# Mutating a nanobody against an archaeal L7Ae-family protein

The target is a ribosomal L7Ae/L30e/S12e/Gadd45 family protein from a Nanoarchaeota archaeon. The site spans two helical stretches and their adjoining loops, and the binder is a 125-residue nanobody.

Target sequence: MSLTELKKALKEKTITFGTEKTLKMLRDGKAKKVFISSNCPEATKETIEYYVKLNNIDLIKLRIPNDEIGLTCKKQFGISVLCY

Starting nanobody: EVQLVESGGGLVQPGGSLRLSCAASGVTFSDSIMGWFRQAPGKGREFVATHIRVSSGGRTNYADSVKGRFTISRDNAGNSVYLQMNSLRAEDTAVYYCLFDDGSGRPQGPPNPYWGQGTQVTVSS

The two are predicted to dock like this:
Amino acid sequence: MSLTELKKALKEKTITFGTEKTLKMLRDGKAKKVFISSNCPEATKETIEYYVKLNNIDLIKLRIPNDEIGLTCKKQFGISVLCY
Amino acid sequence: EVQLVESGGGLVQPGGSLRLSCAASGVTFSDSIMGWFRQAPGKGREFVATHIRVSSGGRTNYADSVKGRFTISRDNAGNSVYLQMNSLRAEDTAVYYCLFDDGSGRPQGPPNPYWGQGTQVTVSS
């Protein structure tokens, strides 16, 4: 279910990859939806949840780890956090 | 040191209006988020509204339950945020908390939001 939303976003949206870039988008109020990996570090997850709430947007907690998200996004690195 | 002082709460009849104020002191703004949360008896804190300043064009966000009835606004010169509450309902009864995040919780550190002590809003016939 949530992986389907990621694959749709990859086709339809310009994706921002990475924790620091996503947090910057959130603080600037520019993010519309955020995805995190199943193995996202707890401190990072809590910070993301805080800003997602302030932006009143959706947070999708994927059931796959960062290395599988990287493969799904056709990247040669793991992705713990991404947004559009 | 950042301090937040809320005011404007009180008792009001259903359909009435109140305006909450939150003055922030000890701040220097560049990219800041100010907002309001509320907590009804026996419930957790609930998001109400935010105002995100600067490069995002002063974006506002509202909980669905208050959209169209509540308006957040900001006075950057006075470091204050306001919540105009119209068409109040019994379910709006809560302690309203001001939130301030001045960007000190940047990507290299955890978030460091500041909270006020809260102001009581009671909507009762």

All structures and binding outcomes here were computed, and none was measured. Each mutant was compared with the template, meaning the best design up to that point. Mutations are always in the nanobody, which is numbered sequentially rather than by an antibody scheme.

## 1. T50I

Thr50 in CDR2 lay against target Leu54 and hydrogen-bonded to its backbone. With isoleucine there, predicted affinity decreased sharply. No reliable pose emerged, probably because isoleucine has no hydroxyl to satisfy that backbone group.

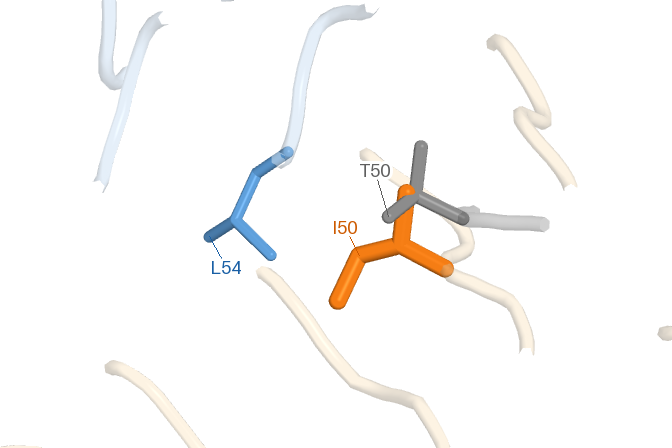
T50I beside target Leu54, with the old side chain gray, the new one orange and the target's residues blue. In every panel, a dashed line is a polar contact in that particular model; some don't hold up in repeat predictions, and the text doesn't count them.

## 2. I33P

Ile33 in CDR1 rested on target Tyr51 and Leu54. The proline mutant came out behind in the prediction and could not be placed confidently. Proline may have covered this hydrophobic patch less well or distorted the backbone.

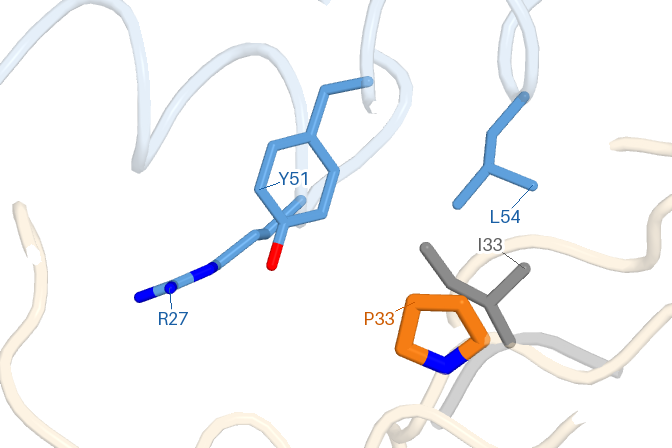
I33P with target Arg27, Tyr51 and Leu54.

## 3. G57D/P113K

Gly57 in CDR2 had no lasting target contact, while Pro113 in CDR3 touched target Tyr50. Predicted affinity increased, making this the template.

Asp57 stayed off the target, and Lys113 kept the Tyr50 contact. The nanobody's Asn61 gained a hydrogen bond to the backbone of target Leu54, and its Asp101 now leaned on target Tyr51. The interface may have settled more snugly, though neither mutation was tested alone.

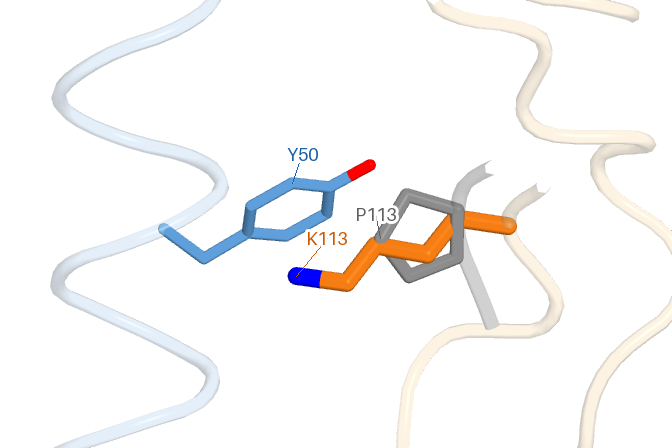
P113K next to target Tyr50.

## 4. R106G

Arg106 in CDR3 hydrogen-bonded through its backbone to target Arg27. Glycine was expected to enhance affinity and was carried forward.

The Gly106 backbone bonded to target Thr47 instead. Neighboring Pro107 gained contacts with target Thr19 and Leu23 and a backbone bond to target Thr44, while the nanobody's Asp101 lost touch with target Tyr51. Glycine plausibly let the loop reseat, and it removed a positive charge near Arg27.

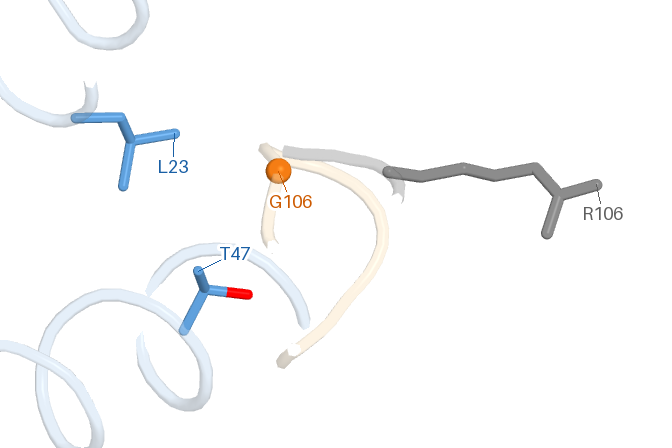
R106G with target Leu23 and Thr47, the old binder laid onto the new pose.

## 5. D101G/G103R

In CDR3, Asp101 touched and hydrogen-bonded to target Tyr50, and Gly103 grazed target Arg27 and Tyr51. This mutant fell far behind in the prediction, with no dependable pose. Losing the carboxylate's hydrogen bond or bringing a positive charge near Arg27 could each be responsible.

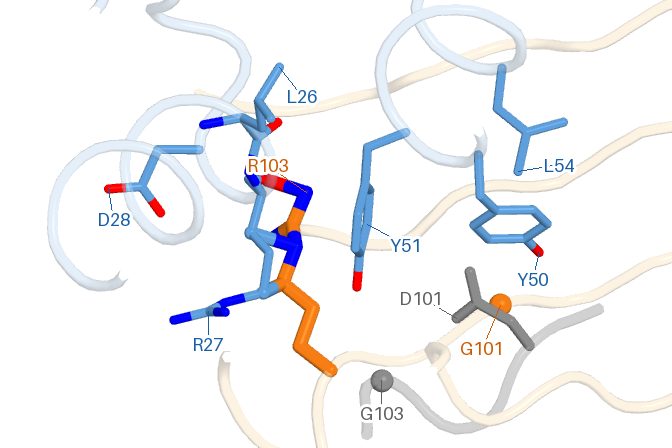
D101G/G103R with target Arg27, Tyr50, Tyr51 and nearby residues.

## 6. I52M/S55G

In CDR2, Ile52 sat against target Asp28 and Gly29, while Ser55 made no consistent contact. Predicted affinity was essentially unchanged, so the template stayed.

Met52 kept both contacts and reached target Asn55, and Gly55 remained uninvolved. Gains elsewhere, including a hydrogen bond from nanobody Asp64 to target Asn56, may have been offset by losses, such as the contact between nanobody Ile33 and target Leu54.

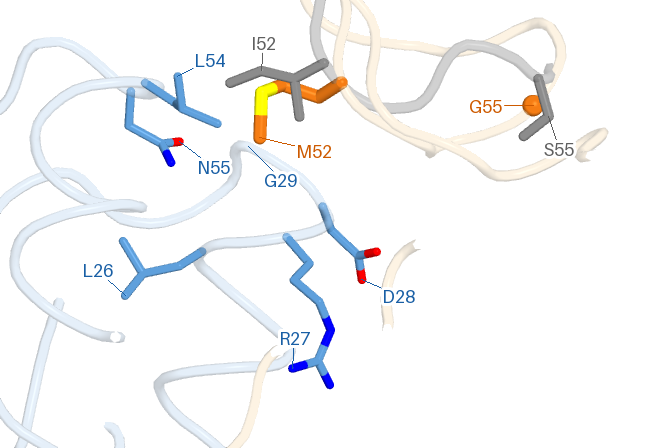
I52M/S55G with target Asp28, Gly29, Asn55 and their neighbors.

## 7. D101G/G109K

Asp101 bonded to target Tyr50, and the backbone of Gly109, also in CDR3, bonded to target Thr47. The pair was expected to reduce affinity greatly, and the pose became uncertain. The missing aspartate was again a suspect, although lysine could also have disturbed a turn that relied on glycine.

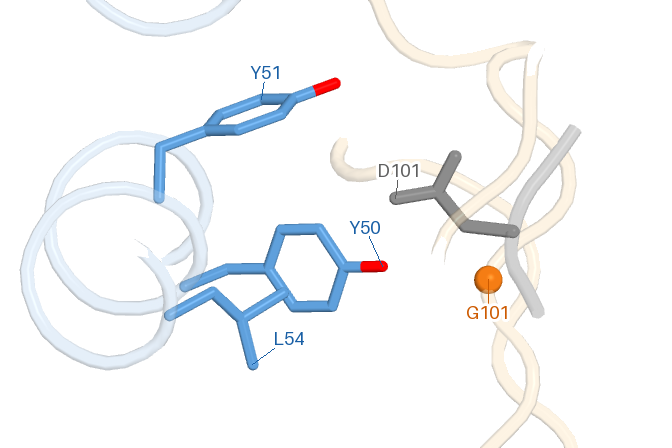
D101G with target Tyr50, Tyr51 and Leu54.

## 8. I52W/L99W

Ile52 contacted target Asp28 and Gly29, and Leu99 in CDR3 contacted target Leu54. With two tryptophans, predicted affinity decreased.

Trp52 touched target Arg27, Gly29, Leu54 and Asn55, and Trp99 still met Leu54. However, framework residues Phe37 and Phe47 both lost that leucine, and the nanobody's Arg53 came close to the like-charged target Arg27. The added bulk probably pushed the framework away.

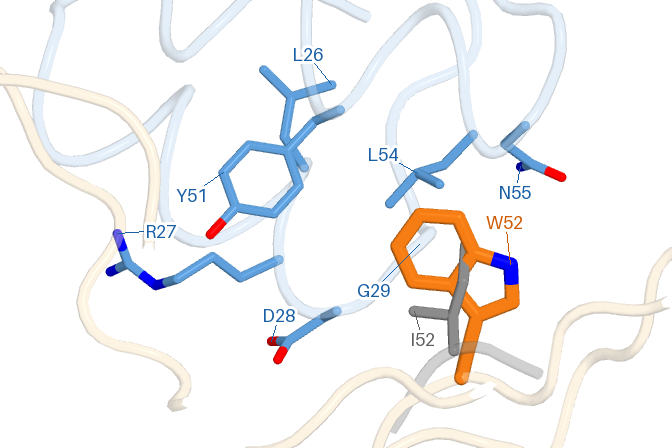
I52W among target Arg27, Gly29, Leu54, Asn55 and surrounding residues.

## 9. L99T/P110L

Leu99 lay against target Leu54, and Pro110 in CDR3 against target Glu46 and Thr47. The prediction put this mutant far behind and yielded no trustworthy complex. Threonine may have been too short and polar for Leu54, or the loop may have needed proline's rigidity.

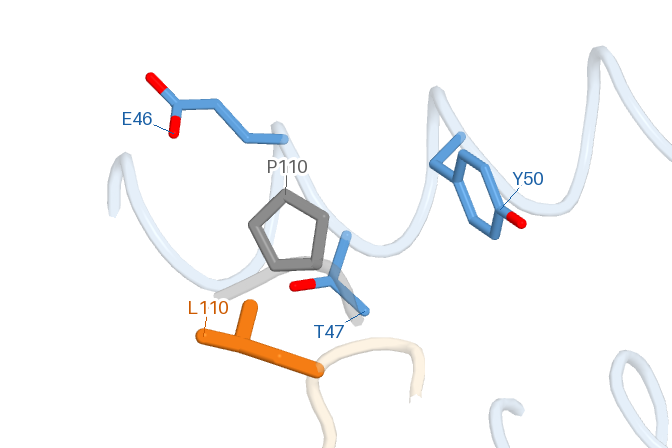
P110L with target Glu46, Thr47 and Tyr50.

## 10. T50R/K113M

Thr50 bonded to the backbone of target Leu54, and Lys113 rested on target Tyr50. These mutations were expected to reduce affinity.

Arg50 preserved the bond and added one to target Asn55, while Met113 still touched Tyr50. But the nanobody's Asn61 lost its bond to Leu54, and its Ile33 and Phe37 lost target Tyr51 and Lys53, respectively. Arginine could donate a hydrogen bond, unlike isoleucine, but perhaps crowded its neighbors.

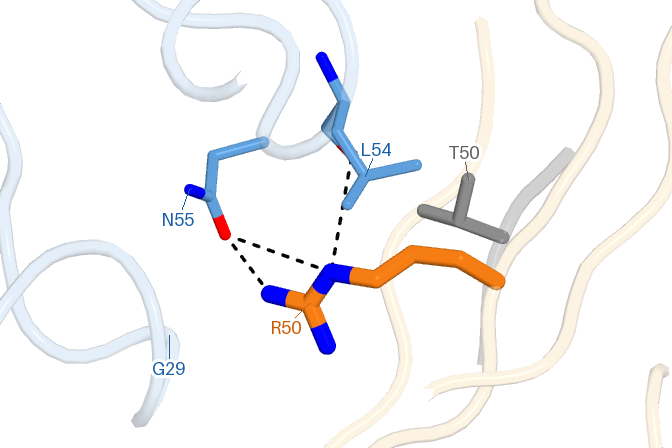
T50R with target Gly29, Leu54 and Asn55.

## 11. G103L/P111V

Gly103 only brushed target Arg27 and Tyr51, while Pro111 in CDR3 lay on target Tyr50 and Tyr51. The mutant came out ahead in the prediction and became the template.

Leu103 settled against Arg27 and bonded to it through its own backbone, and Val111 kept both tyrosines. The nanobody's Asp101 regained its bond to Tyr51, though its Gly106 and Arg59 lost theirs to target Thr47 and Gly29. Leucine likely suited the aliphatic stem of Arg27, but valine may have contributed too.

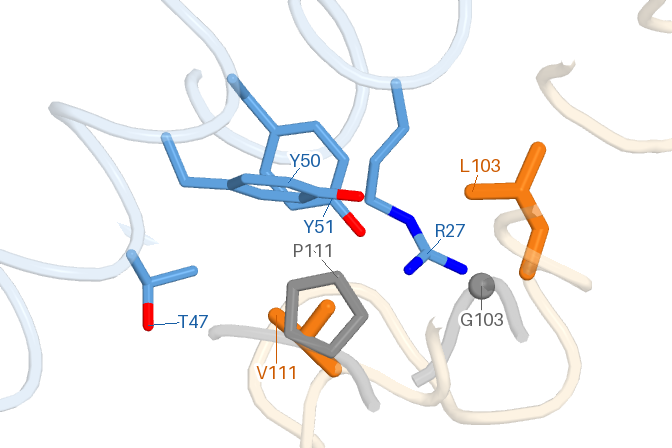
G103L/P111V with target Arg27, Thr47, Tyr50 and Tyr51.

## 12. D101Y/L103G

Asp101 now bonded to both target Tyr50 and Tyr51, and Leu103 engaged target Arg27. Predicted affinity dropped steeply, and no convincing pose remained. Glycine had been tolerated at 103 earlier, which suggested that the bulky tyrosine was the larger problem.

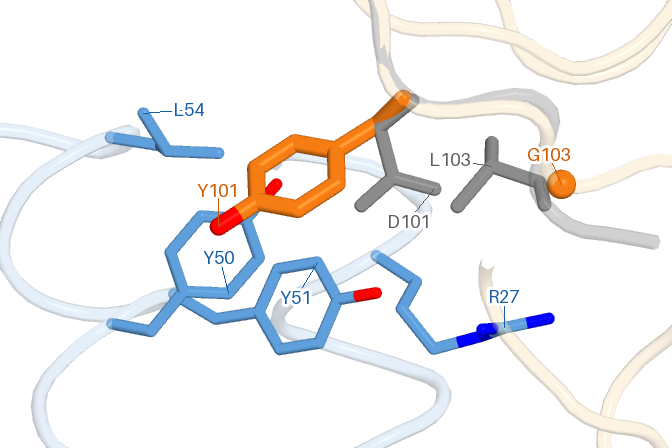
D101Y/L103G laid onto the earlier design's pose, with target Arg27, Tyr50, Tyr51 and Leu54.

## 13. I52V/R59D

Ile52 touched target Asp28 and Gly29. Arg59, also in CDR2, touched target Gly29 and Lys30, close to the lysine's positive charge. The mutant was expected to reduce affinity severely and had no well-defined pose. Aspartate offered a complementary charge, but both new side chains may have been too short to reach this loop.

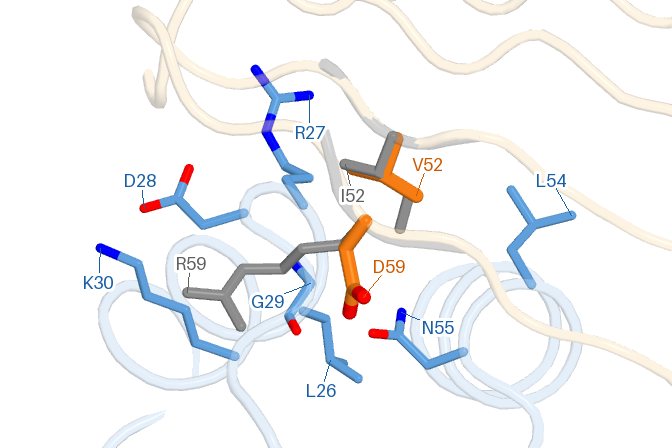
I52V/R59D laid onto the earlier design's pose, around target Asp28, Gly29 and Lys30.

## 14. R53L/Q108L

Arg53 in CDR2 had no stable target contact, and Gln108 in CDR3 touched target Thr19 and Glu20. Predicted affinity increased, and both mutations entered the template.

Leu53 also stayed clear of the target, and Leu108 retained only Glu20, so the contacts did not explain the gain. Removing a positive charge that faced a fairly basic site was one possibility.

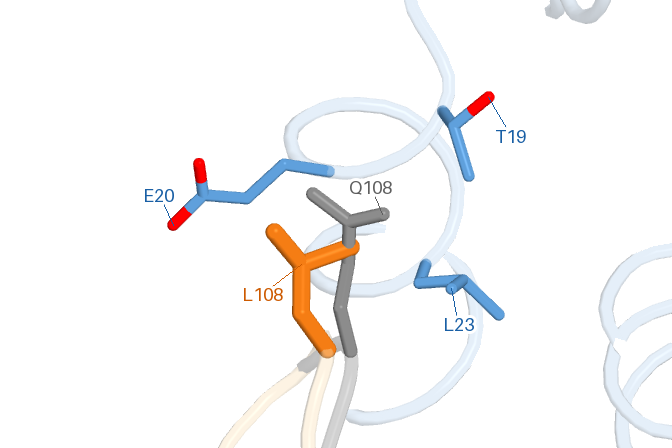
Q108L with target Thr19, Glu20 and Leu23.

## 15. D101S/P107I

Asp101 bonded to target Tyr50 and Tyr51, while Pro107 nestled against target Glu20, Leu23 and Lys24. This pair came out far behind in the prediction.

Ser101 bonded only to Tyr50. Ile107 kept proline's contacts and added target Arg27, but the nanobody's Ile33 lost Tyr51 and its Ile52 lost target Asp28 and Gly29. Serine seemed unable to bridge the tyrosines, though replacing proline may also have shifted the loop.

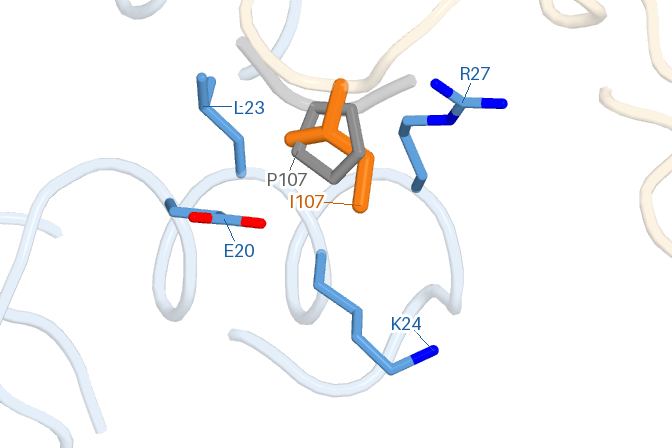
P107I with target Glu20, Leu23, Lys24 and Arg27.

## 16. I52V/V54I

Ile52 met target Asp28 and Gly29, and Val54 in CDR2 also met Asp28. The swap brought a large decrease in predicted affinity.

Val52 only skimmed target Arg27, Asp28 and Gly29, and Ile54 hardly reached Asp28. Moving one methyl group between the positions apparently loosened the fit at both.

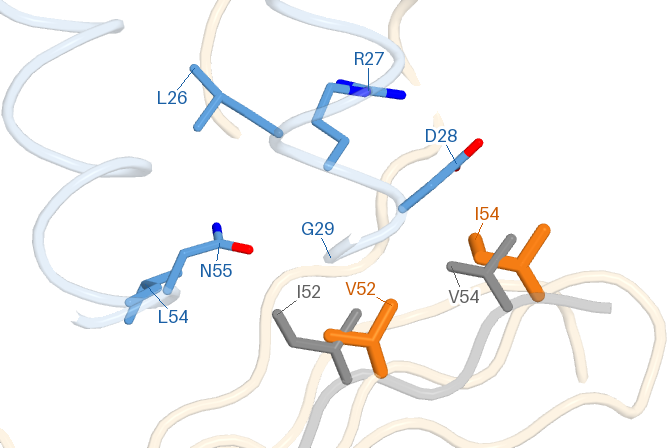
I52V/V54I around target Arg27, Asp28 and Gly29.

## 17. I33F/R59S

Ile33 contacted target Tyr51 and Leu54, and Arg59 contacted target Gly29 and Lys30. Together, the mutations were expected to reduce affinity substantially.

Phe33 kept both contacts and added target Arg27, but Ser59 had no steady partner, and the nanobody's Ile52 lost target Asp28 and Gly29. Either the larger ring or the missing arginine could have displaced CDR2.

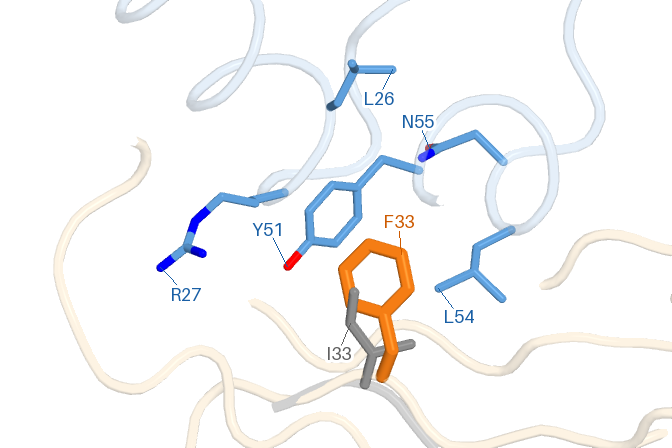
I33F with target Arg27, Tyr51, Leu54 and neighboring residues.

## The final design and what this target wants

The best design was mutant 14, which carried R53L/G57D/G103L/R106G/P107-preserving CDR changes alongside Q108L/P111V/P113K, seven mutations in all. It came out far ahead of the start in the prediction, with a confidently modelled interface.

Final nanobody: EVQLVESGGGLVQPGGSLRLSCAASGVTFSDSIMGWFRQAPGKGREFVATHILVSSDGRTNYADSVKGRFTISRDNAGNSVYLQMNSLRAEDTAVYYCLFDDLSGGPLGPVNKYWGQGTQVTVSS

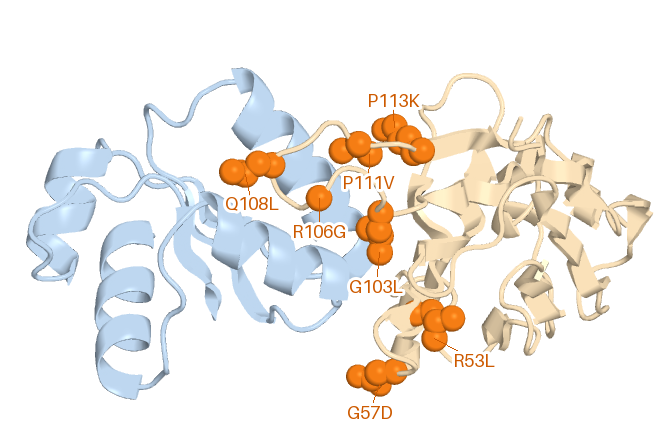
The final complex, with the target pale blue, the binder pale orange and the side chains that differ from the start as orange spheres.

The predictions favored surrounding target Leu54 with the nanobody's hydrophobic Ile33, Phe37, Phe47 and Leu99, while Thr50 and Asn61 bonded to its backbone. At target Tyr50 and Tyr51, they favored Asp101 as a hydrogen-bond acceptor, with Val111 and Lys113 alongside. Every mutant lacking Asp101 fell far behind, though each had a second mutation.

Along the target's Glu20 to Arg27 helix, the preferred CDR3 combined a flexible Gly106 with nonpolar Leu103, Pro107 and Leu108. At the target's Asp28 to Lys30 stretch, the predictions favored isoleucine or methionine at nanobody position 52, with Val54 and the long Arg59.

They argued against proline at 33 and isoleucine at 50 and, less conclusively because the mutations were paired, against shortening 52 or 59, adding bulk around target Leu54, or placing positive charge near target Arg27.